A tyrosine on a β-strand marked this site on the target, a bacterial HicB family antitoxin of a type II toxin-antitoxin system. Beside it lay a helical surface mixing acidic and hydrophobic side chains. Every structure and outcome below was computed, and no binding was measured.

Target sequence: MDYVAKVSREGSQWLVEFPDCPGCATYGNSKAEAQAMAKEALDLWLESELAHGAVPPRPAYDSAKGWRITVEITLAMAIQLRWLREDRNLTQGQLAKMAGVSQQQIAKLERPGGNPTVKTLDAVGKALGMRFTGMFQAA

Starting nanobody: QVQLQESGGGLVEAGGSLRLSCLGSGLISSIKEFGWFRQAPGKEREFVASISWSTGSTNYADSVKGRFTISRDNAKNTVYLQMSSLKPEDTAVYYCAGQTYRGLLVWGQGTQVTVSS

Co-folded model of the target and the binder:
């Protein structure tokens, strides 16, 4: 799951902003530093949105000149589950009943720092009419 | 948490001077570097100047070198931007930003600077 960052350069200063994530920004004194800080800033910003009970914004901004920044995998899964549940107008309790798990398990899946089993993800995915496909890819 | 409050913006004639202040509150020790950015109507936000909170080391955009001076007062949790020899092209909303050690910027609300010819 990726967001595109808007990048502005002034000499050695690189300003990185996320148009989909209001207020999410960083800057660095080199391209490499700015890229690393953009990853950290994005993950922290999205984590805060989930922690405060907000529905994180969907990636909509795209630019050939922008940087594609990948969200941390467990955070990305939590966000995607929140989106899928919201799209179906389901409460966490309703989804839990459908998936055969506790409401607390659904709440934990949708929080930052979750570490769900593949079995749990498969059950929740089936309840949503989705197929979880976990495949390794070259980095 | 860190919060930033800019002040000192206003209307000034070309060739004039203005001093912006940025008051920080909250966990200032989490901020490694402060900066000033600006955004003119219809333009992208651009870097103006930065200062290391611990060392006082500074950086400036080429367009403001020799005219603007960034400084800090650690005891007052305040960063300043002294602007002199102002030009109409310096007209913008000026933003204070603090960069955490984790890289995220914390923004102030902005203060309007208008330079009339």
């Amino acid at each position: 799951m990726d967001y595109v960052a808007k990048v502005s350069r002034e000499g050695s200063q690189w300003l990185v902003e996320f148009p989909d994530c209001p207020g999410c920004a960083t800057y660095g004194n080199s391209k490499a530093e700015a890229q690393a800080m953009a990853k950290e800033a994005l993950d922290l910003w999205l984590e805060s949105e989930l922690a405060h009970g907000a529905v994180p914004p969907r990636p909509a901004y795209d630019s050939a000149k922008g940087w594609r920044i990948t969200v941390e995998i467990t955070l990305a899964m939590a966000i995607q589950l929140r989106w899928l549940r919201e799209d179906r107008n389901l409460t966490q309790g309703q989804l839990a009943k459908m998936a055969g798990v506790s409401q607390q398990q659904i709440a934990k899946l949708e929080r930052p720092g979750g570490n769900p089993t593949v079995k749990t993800l498969d059950a929740v995915g089936k309840a949503l009419g989705m197929r979880f496909t976990g495949m390794f890819q070259a980095a | 948490q860190v919060q930033l409050q800019e002040s000192g913006g206003g209307l000034v004639e070309a060739g004039g001077s203005l001093r912006l202040s940025c008051l920080g509150s909250g966990l200032i020790s989490s901020i490694k570097e402060f900066g000033w950015f600006r955004q003119a109507p219809g333009k992208e936000r651009e870097f103006v100047a930065s200062i290391s909170w611990s060392t006082g080391s500074t950086n400036y955009a080429d367009s403001v070198k020799g005219r603007f001076t960034i400084s800090r007062d650690n005891a007052k949790n305040t960063v300043y931007l002294q602007m002199s020899s102002l030009k109409p092209e310096d007209t913008a909303v000026y933003y204070c930003a603090g960069q955490t050690y984790r890289g995220l910027l914390v923004w102030g609300q902005g203060t309007q600077v208008t330079v009339s010819s």

Residues are numbered sequentially along each chain, without an antibody numbering scheme. In the starting model, the binder's CDR3 ran along target residues A25, T26 and Y27, while its framework residues F37 and F47 covered the neighboring strands. Each step mutated the parent sequence, meaning the best binder up to that point.

## Step 1: G103->L

Modeling suggested that, upon G103->L in CDR3, the binder lost much of its affinity. The glycine's backbone had hydrogen-bonded to target T26, and the variant could not be placed reliably. Glycine's small size or backbone freedom may have suited this stretch.

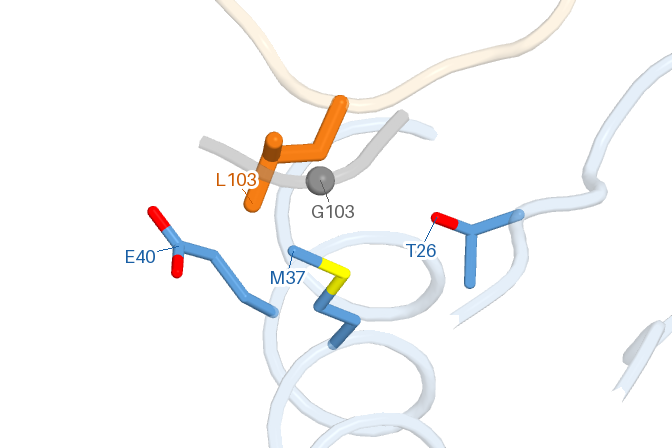
G103->L near target T26, M37 and E40, with the old residue gray, the new side chain orange and the target's residues blue. In every panel, a dashed line is a polar contact in that particular model; the text counts only contacts that most of the models share.

## Step 2: I31->L, K32->Y, Y101->I, G103->S

Next to the parent sequence, the variant with I31->L, K32->Y, Y101->I and G103->S was predicted to bind far worse. Binder I31 and Y101 had made no lasting contact, but K32 had formed a salt bridge with target E33, which tyrosine cannot do. With G103 also replaced and no dependable pose, the cause stayed open.

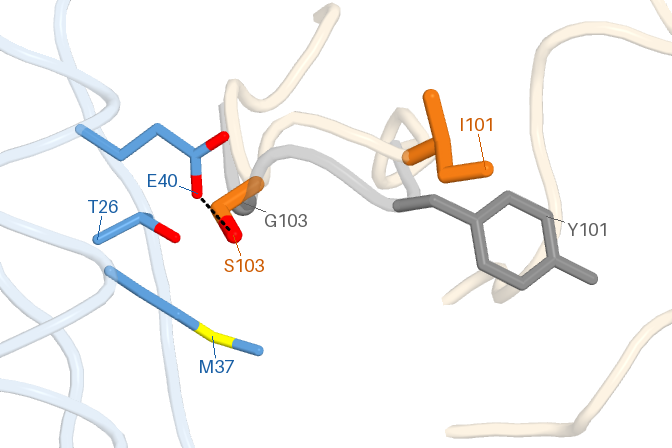
G103->S and Y101->I, with target T26, M37 and E40.

## Step 3: L104->F

When L104->F was introduced into CDR3, predicted binding declined sharply. The leucine had nestled against target C24 and A41, between strand and helix. No convincing complex emerged, perhaps because a rigid, flat ring fitted there less well than a branched side chain.

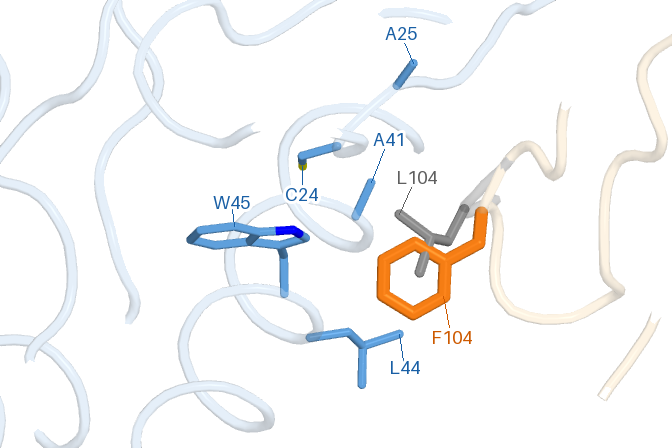
L104->F among target C24, A41, L44 and W45.

## Step 4: R102->Y, L104->W

The R102->Y, L104->W variant was, in the model, a much weaker binder. Binder R102 had paired with target E40 and lain against L44. This combination removed that positive charge and put a still larger ring at position 104. Either could explain the uncertain placement.

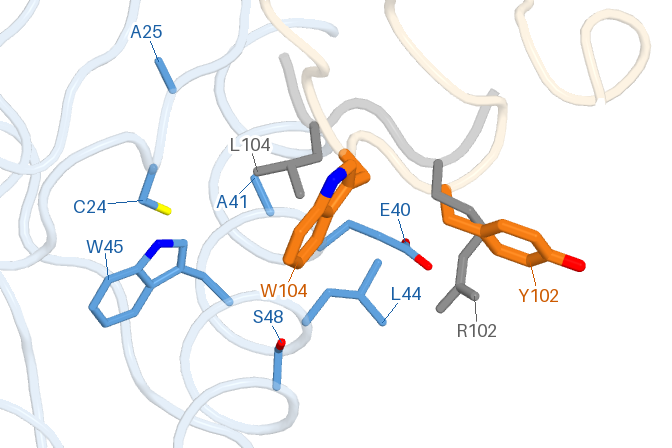
R102->Y and L104->W beside target C24, E40, A41 and L44.

## Step 5: E33->S, N59->D, L104->Y, L105->I

With E33->S, N59->D, L104->Y and L105->I, computed binding deteriorated greatly. Binder E33 had hydrogen-bonded to target Y27, whereas N59 only grazed Q13 and N29. Binder L105 had paired its backbone with target A25 and covered A25 through Y27. The variant had no settled pose, and another aromatic at 104 was only one suspect.

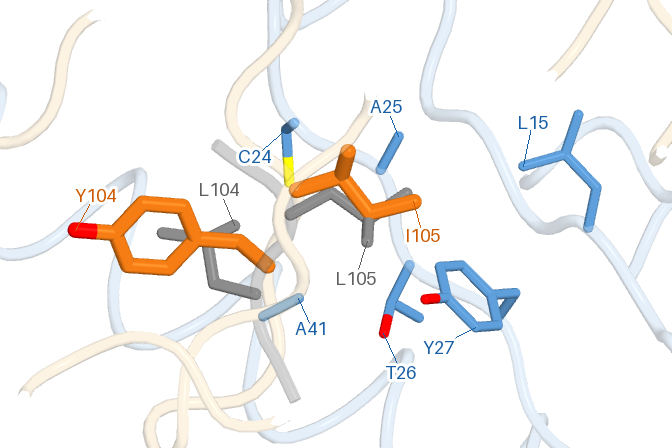
L104->Y and L105->I near target C24, A25, Y27 and A41.

## Step 6: S52->N, Q99->R

Together, S52->N and Q99->R seemed to help predicted binding. At CDR3 position 99, arginine kept glutamine's contact with target Y27 and its hydrogen bond to that residue's backbone. It gave up a hydrogen bond to target T26 and gained a salt bridge with target E33. The binder's own E33 also picked up a hydrogen bond to target N29.

CDR2 position 52 made no lasting contact in either form, so the charge pairing was the likelier explanation, although it was not tested alone. Both mutations entered the parent sequence.

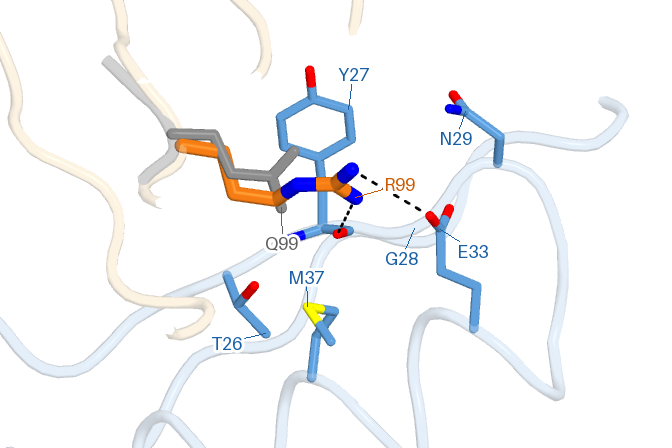
Q99->R with target T26, Y27, N29 and E33.

## Step 7: E33->D, S50->Y, R99->P, G103->R

Modeling suggested a large loss of affinity upon E33->D, S50->Y, R99->P and G103->R. Binder E33, S50 and R99 had all touched target Y27, and G103 had bonded to T26. Proline removed the new salt bridge and restricted the loop, but without a trustworthy pose no single mutation could be blamed.

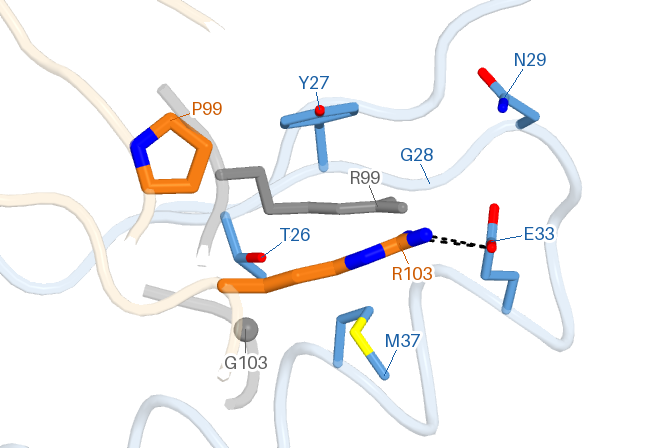
R99->P and G103->R near target T26, Y27, E33 and M37.

## Step 8: R99->M, R102->M, L104->G, L105->N

Compared with the parent sequence, the R99->M, R102->M, L104->G, L105->N variant was expected to bind far worse. It lacked the arginines that had paired with target E33 and E40, and the leucines that had covered the hydrophobic surface. Losing both kinds of interaction plausibly explained why no clear binding mode remained.

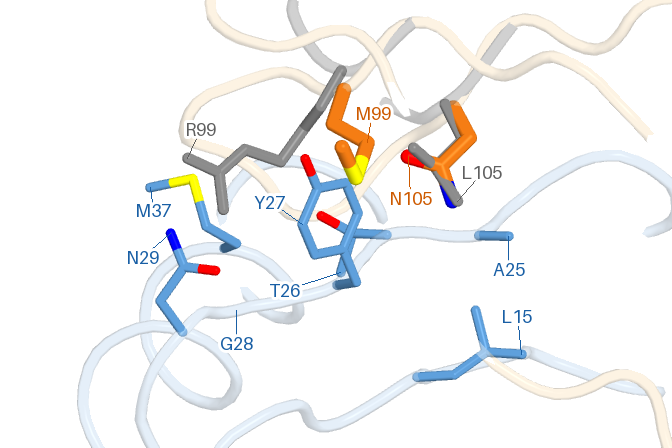
R99->M and L105->N laid onto the earlier design's pose, near target A25, T26, Y27 and M37.

## Step 9: T100->Y

When T100->Y was introduced into CDR3, predicted binding improved. Neither threonine nor tyrosine held a contact with the target. Nearby, however, binder R102 gained a salt bridge with target E47 and a backbone hydrogen bond with A41, and binder L104 reached target W45. The tyrosine may have acted indirectly, shaping the loop against the helix. It was carried forward.

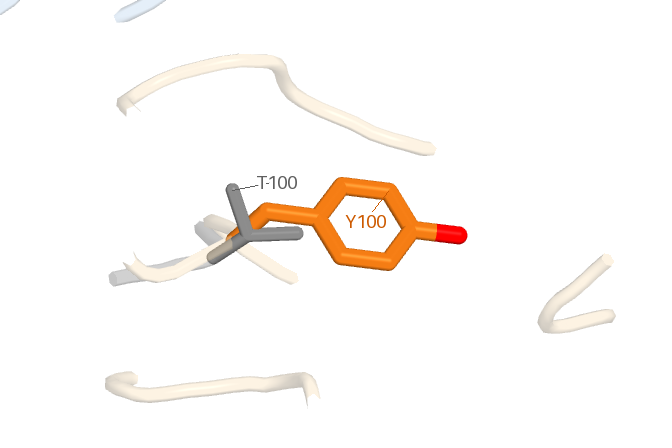
T100->Y, with no target residue close enough to be drawn.

## Step 10: S50->P, G103->D, L104->D, L105->W

Modelled with the target, the S50->P, G103->D, L104->D, L105->W variant appeared far weaker and found no reliable position. Binder L104 had been surrounded by target C24, A41, L44 and W45, a poor setting for aspartate. The added negative charge near an acidic helix probably hurt, as could the changes at 50 and 105, both previously against target Y27.

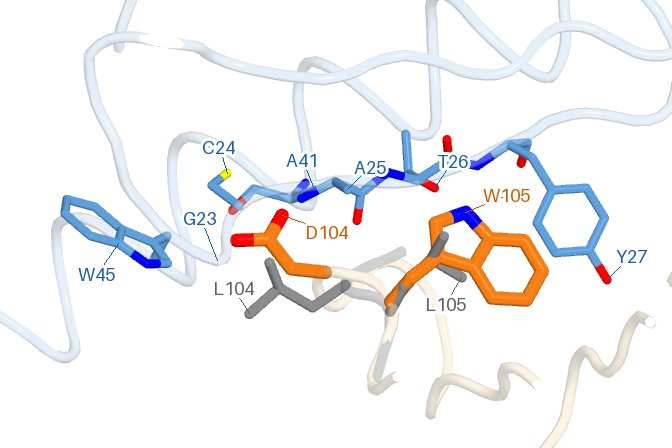
L104->D and L105->W laid onto the earlier design's pose, near target C24, Y27, A41 and W45.

## Step 11: K32->S, E33->D, S50->D, T55->D

With K32->S, E33->D, S50->D and T55->D, computed binding improved over the parent sequence. Shortened to aspartate, binder residue 33 lost its hydrogen bonds to target Y27 and N29. D50 in CDR2 took them over, where serine had merely rested against Y27. Binder F47 also came against target Y27, and binder N59 against N29.

Positions 32 and 55 had no stable contact just before or after this step. The carboxylate may have been better placed at 50, though this step could not separate the mutations. All four were kept.

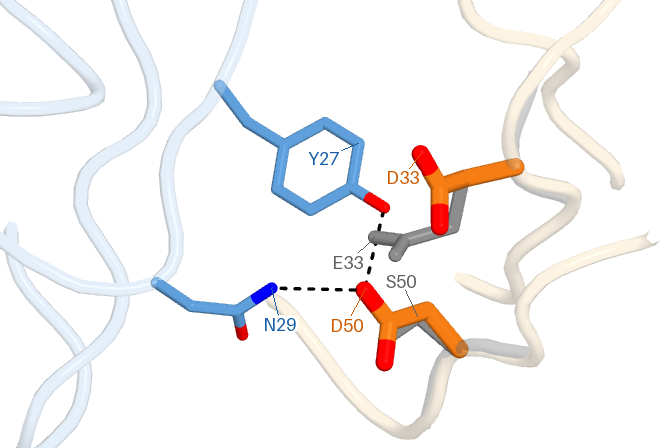
S50->D and E33->D beside target Y27 and N29.

## Step 12: D50->E

D50->E seemed to hurt predicted binding. Glutamate kept the hydrogen bonds to target Y27 and N29, but binder N59 lost touch with N29, while framework E44 gained a hydrogen bond to target S8. The longer side chain may have shifted the fit, though the contacts did not clearly explain the loss.

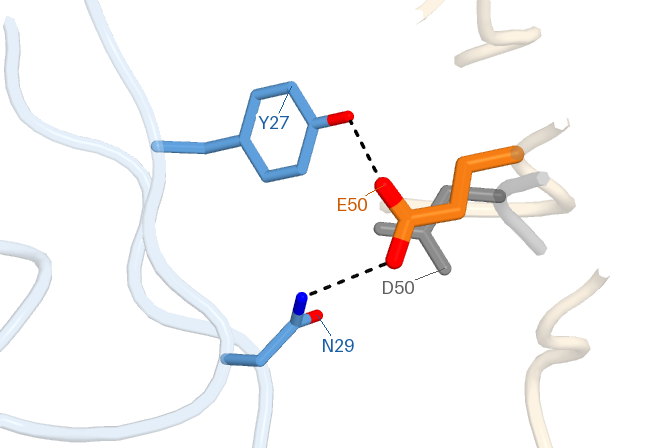
D50->E beside target Y27 and N29.

## Step 13: D50->S

Modeling suggested that the binder lost affinity upon the reversion D50->S. Serine still touched target Y27 but hydrogen-bonded to neither it nor N29. Binder D33 gained a bond to Y27, while binder F47 and N59 lost their contacts with Y27 and N29, respectively. Together with the glutamate result, this suggested that both the carboxylate and its reach mattered.

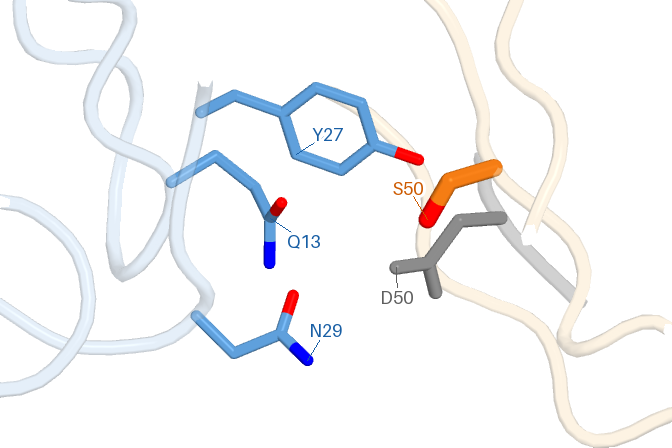
D50->S with target Q13, Y27 and N29.

## Step 14: R102->Y, L105->H

Against the parent sequence, the R102->Y, L105->H variant was predicted to bind much worse. Tyrosine could not replace arginine's salt bridges with target E40 and E47, and histidine put a polar ring where leucine had covered target A25 through Y27. The model gave no firm pose to distinguish these effects.

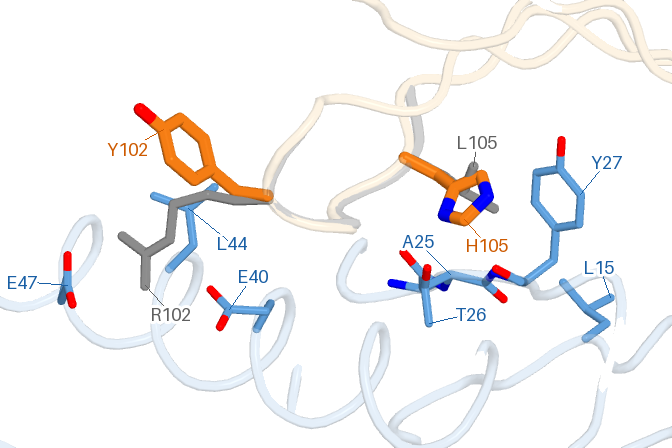
R102->Y and L105->H laid onto the earlier design's pose, near target A25, Y27, E40 and E47.

## Step 15: G103->L

When G103->L was introduced into this later parent sequence, predicted binding fell steeply. This time a pose was available: leucine kept the backbone bond to target T26 and touched M37, E40 and A41. Framework contacts with target K6 and S8 appeared too.

However, binder R99 lost its salt bridge with target E33, and binder D50 and N59 lost their hold on target N29. Making room for the side chain apparently displaced more valuable interactions.

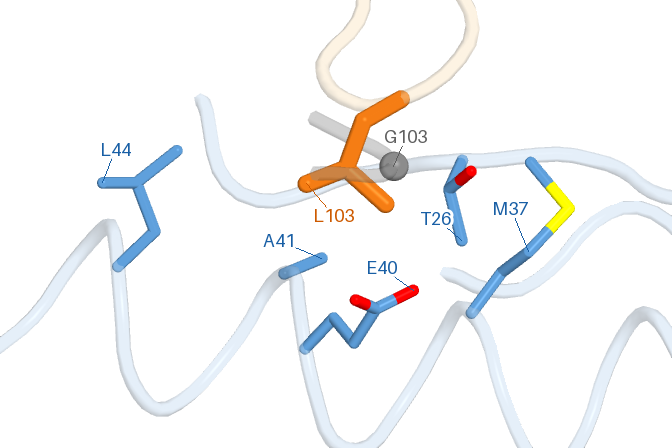
G103->L against target T26, M37, E40 and A41.

## Step 16: L104->T

The modelled L104->T variant was a far weaker binder. Of leucine's partners, target C24, A41, L44 and W45, threonine kept only A41. Binder R102 also lost its bonds to target A41 and E47, and binder N59 left N29, although binder E44 gained a bond to target S8. The smaller, polar residue probably underfilled a pocket that also steadied the loop.

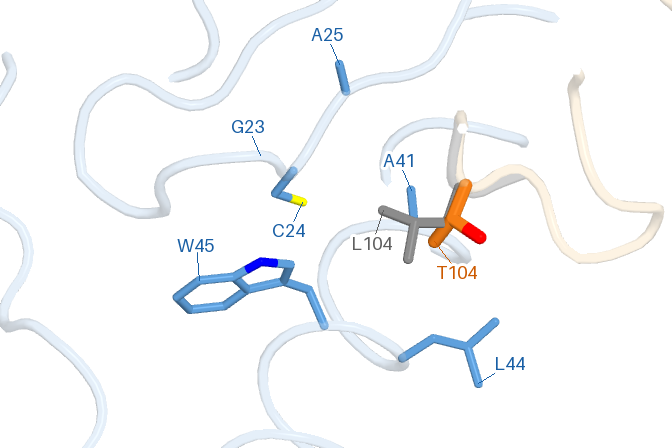
L104->T among target C24, A41, L44 and W45.

## Step 17: N59->V

With N59->V in CDR2, computed binding deteriorated. Asparagine had rested against target N29, whereas valine touched Q13. Binder D50 lost its hydrogen bond to N29, and binder F47 and R99 lost contact with target Y27 and M37, respectively. The polar amide may have helped keep this edge of the interface aligned.

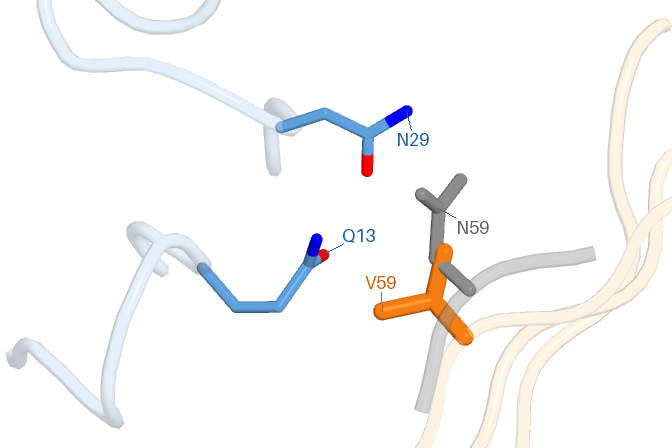
N59->V near target Q13 and N29.

## The resulting design

The best design was that of step 11, carrying K32->S, E33->D, S50->D, S52->N, T55->D, Q99->R and T100->Y. It was predicted to bind far better than the starting nanobody, with a confidently modelled interface.

Final sequence: QVQLQESGGGLVEAGGSLRLSCLGSGLISSISDFGWFRQAPGKEREFVADINWSDGSTNYADSVKGRFTISRDNAKNTVYLQMSSLKPEDTAVYYCAGRYYRGLLVWGQGTQVTVSS

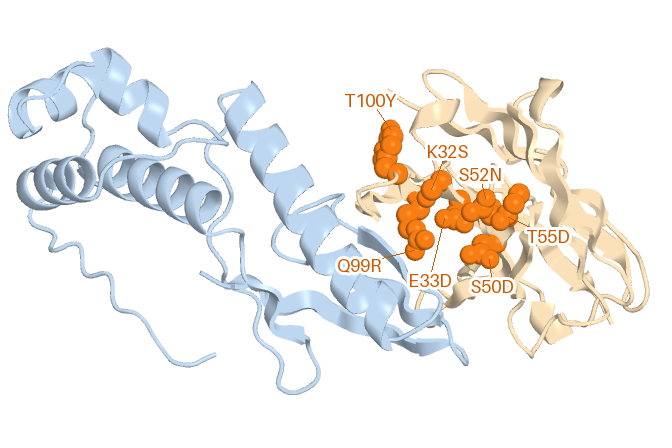
The whole final complex, with the target pale blue, the binder pale orange and the side chains that differ from the start as orange spheres.

## What the target wanted

The predictions favored a binder that surrounded target Y27, using hydrophobic F37, F47 and L105 alongside R99 and D50. At 50, aspartate bonding to target Y27 and N29 outperformed serine and glutamate, and at nearby 59 asparagine outperformed valine.

In CDR3, they favored glycine at 103, with backbone hydrogen bonds from 103 and 105 to the target strand, and leucine at 104 in the pocket of target C24, A41, L44 and W45. Arginines at 99 and 102 matched target E33, E40 and E47, although neither was changed alone. Tyrosine at 100 helped without a direct contact.

The changes to avoid were added bulk at 103 and aromatic or small polar residues at 104. Removing either arginine or replacing L105 also looked risky, though that evidence came only from combined mutations.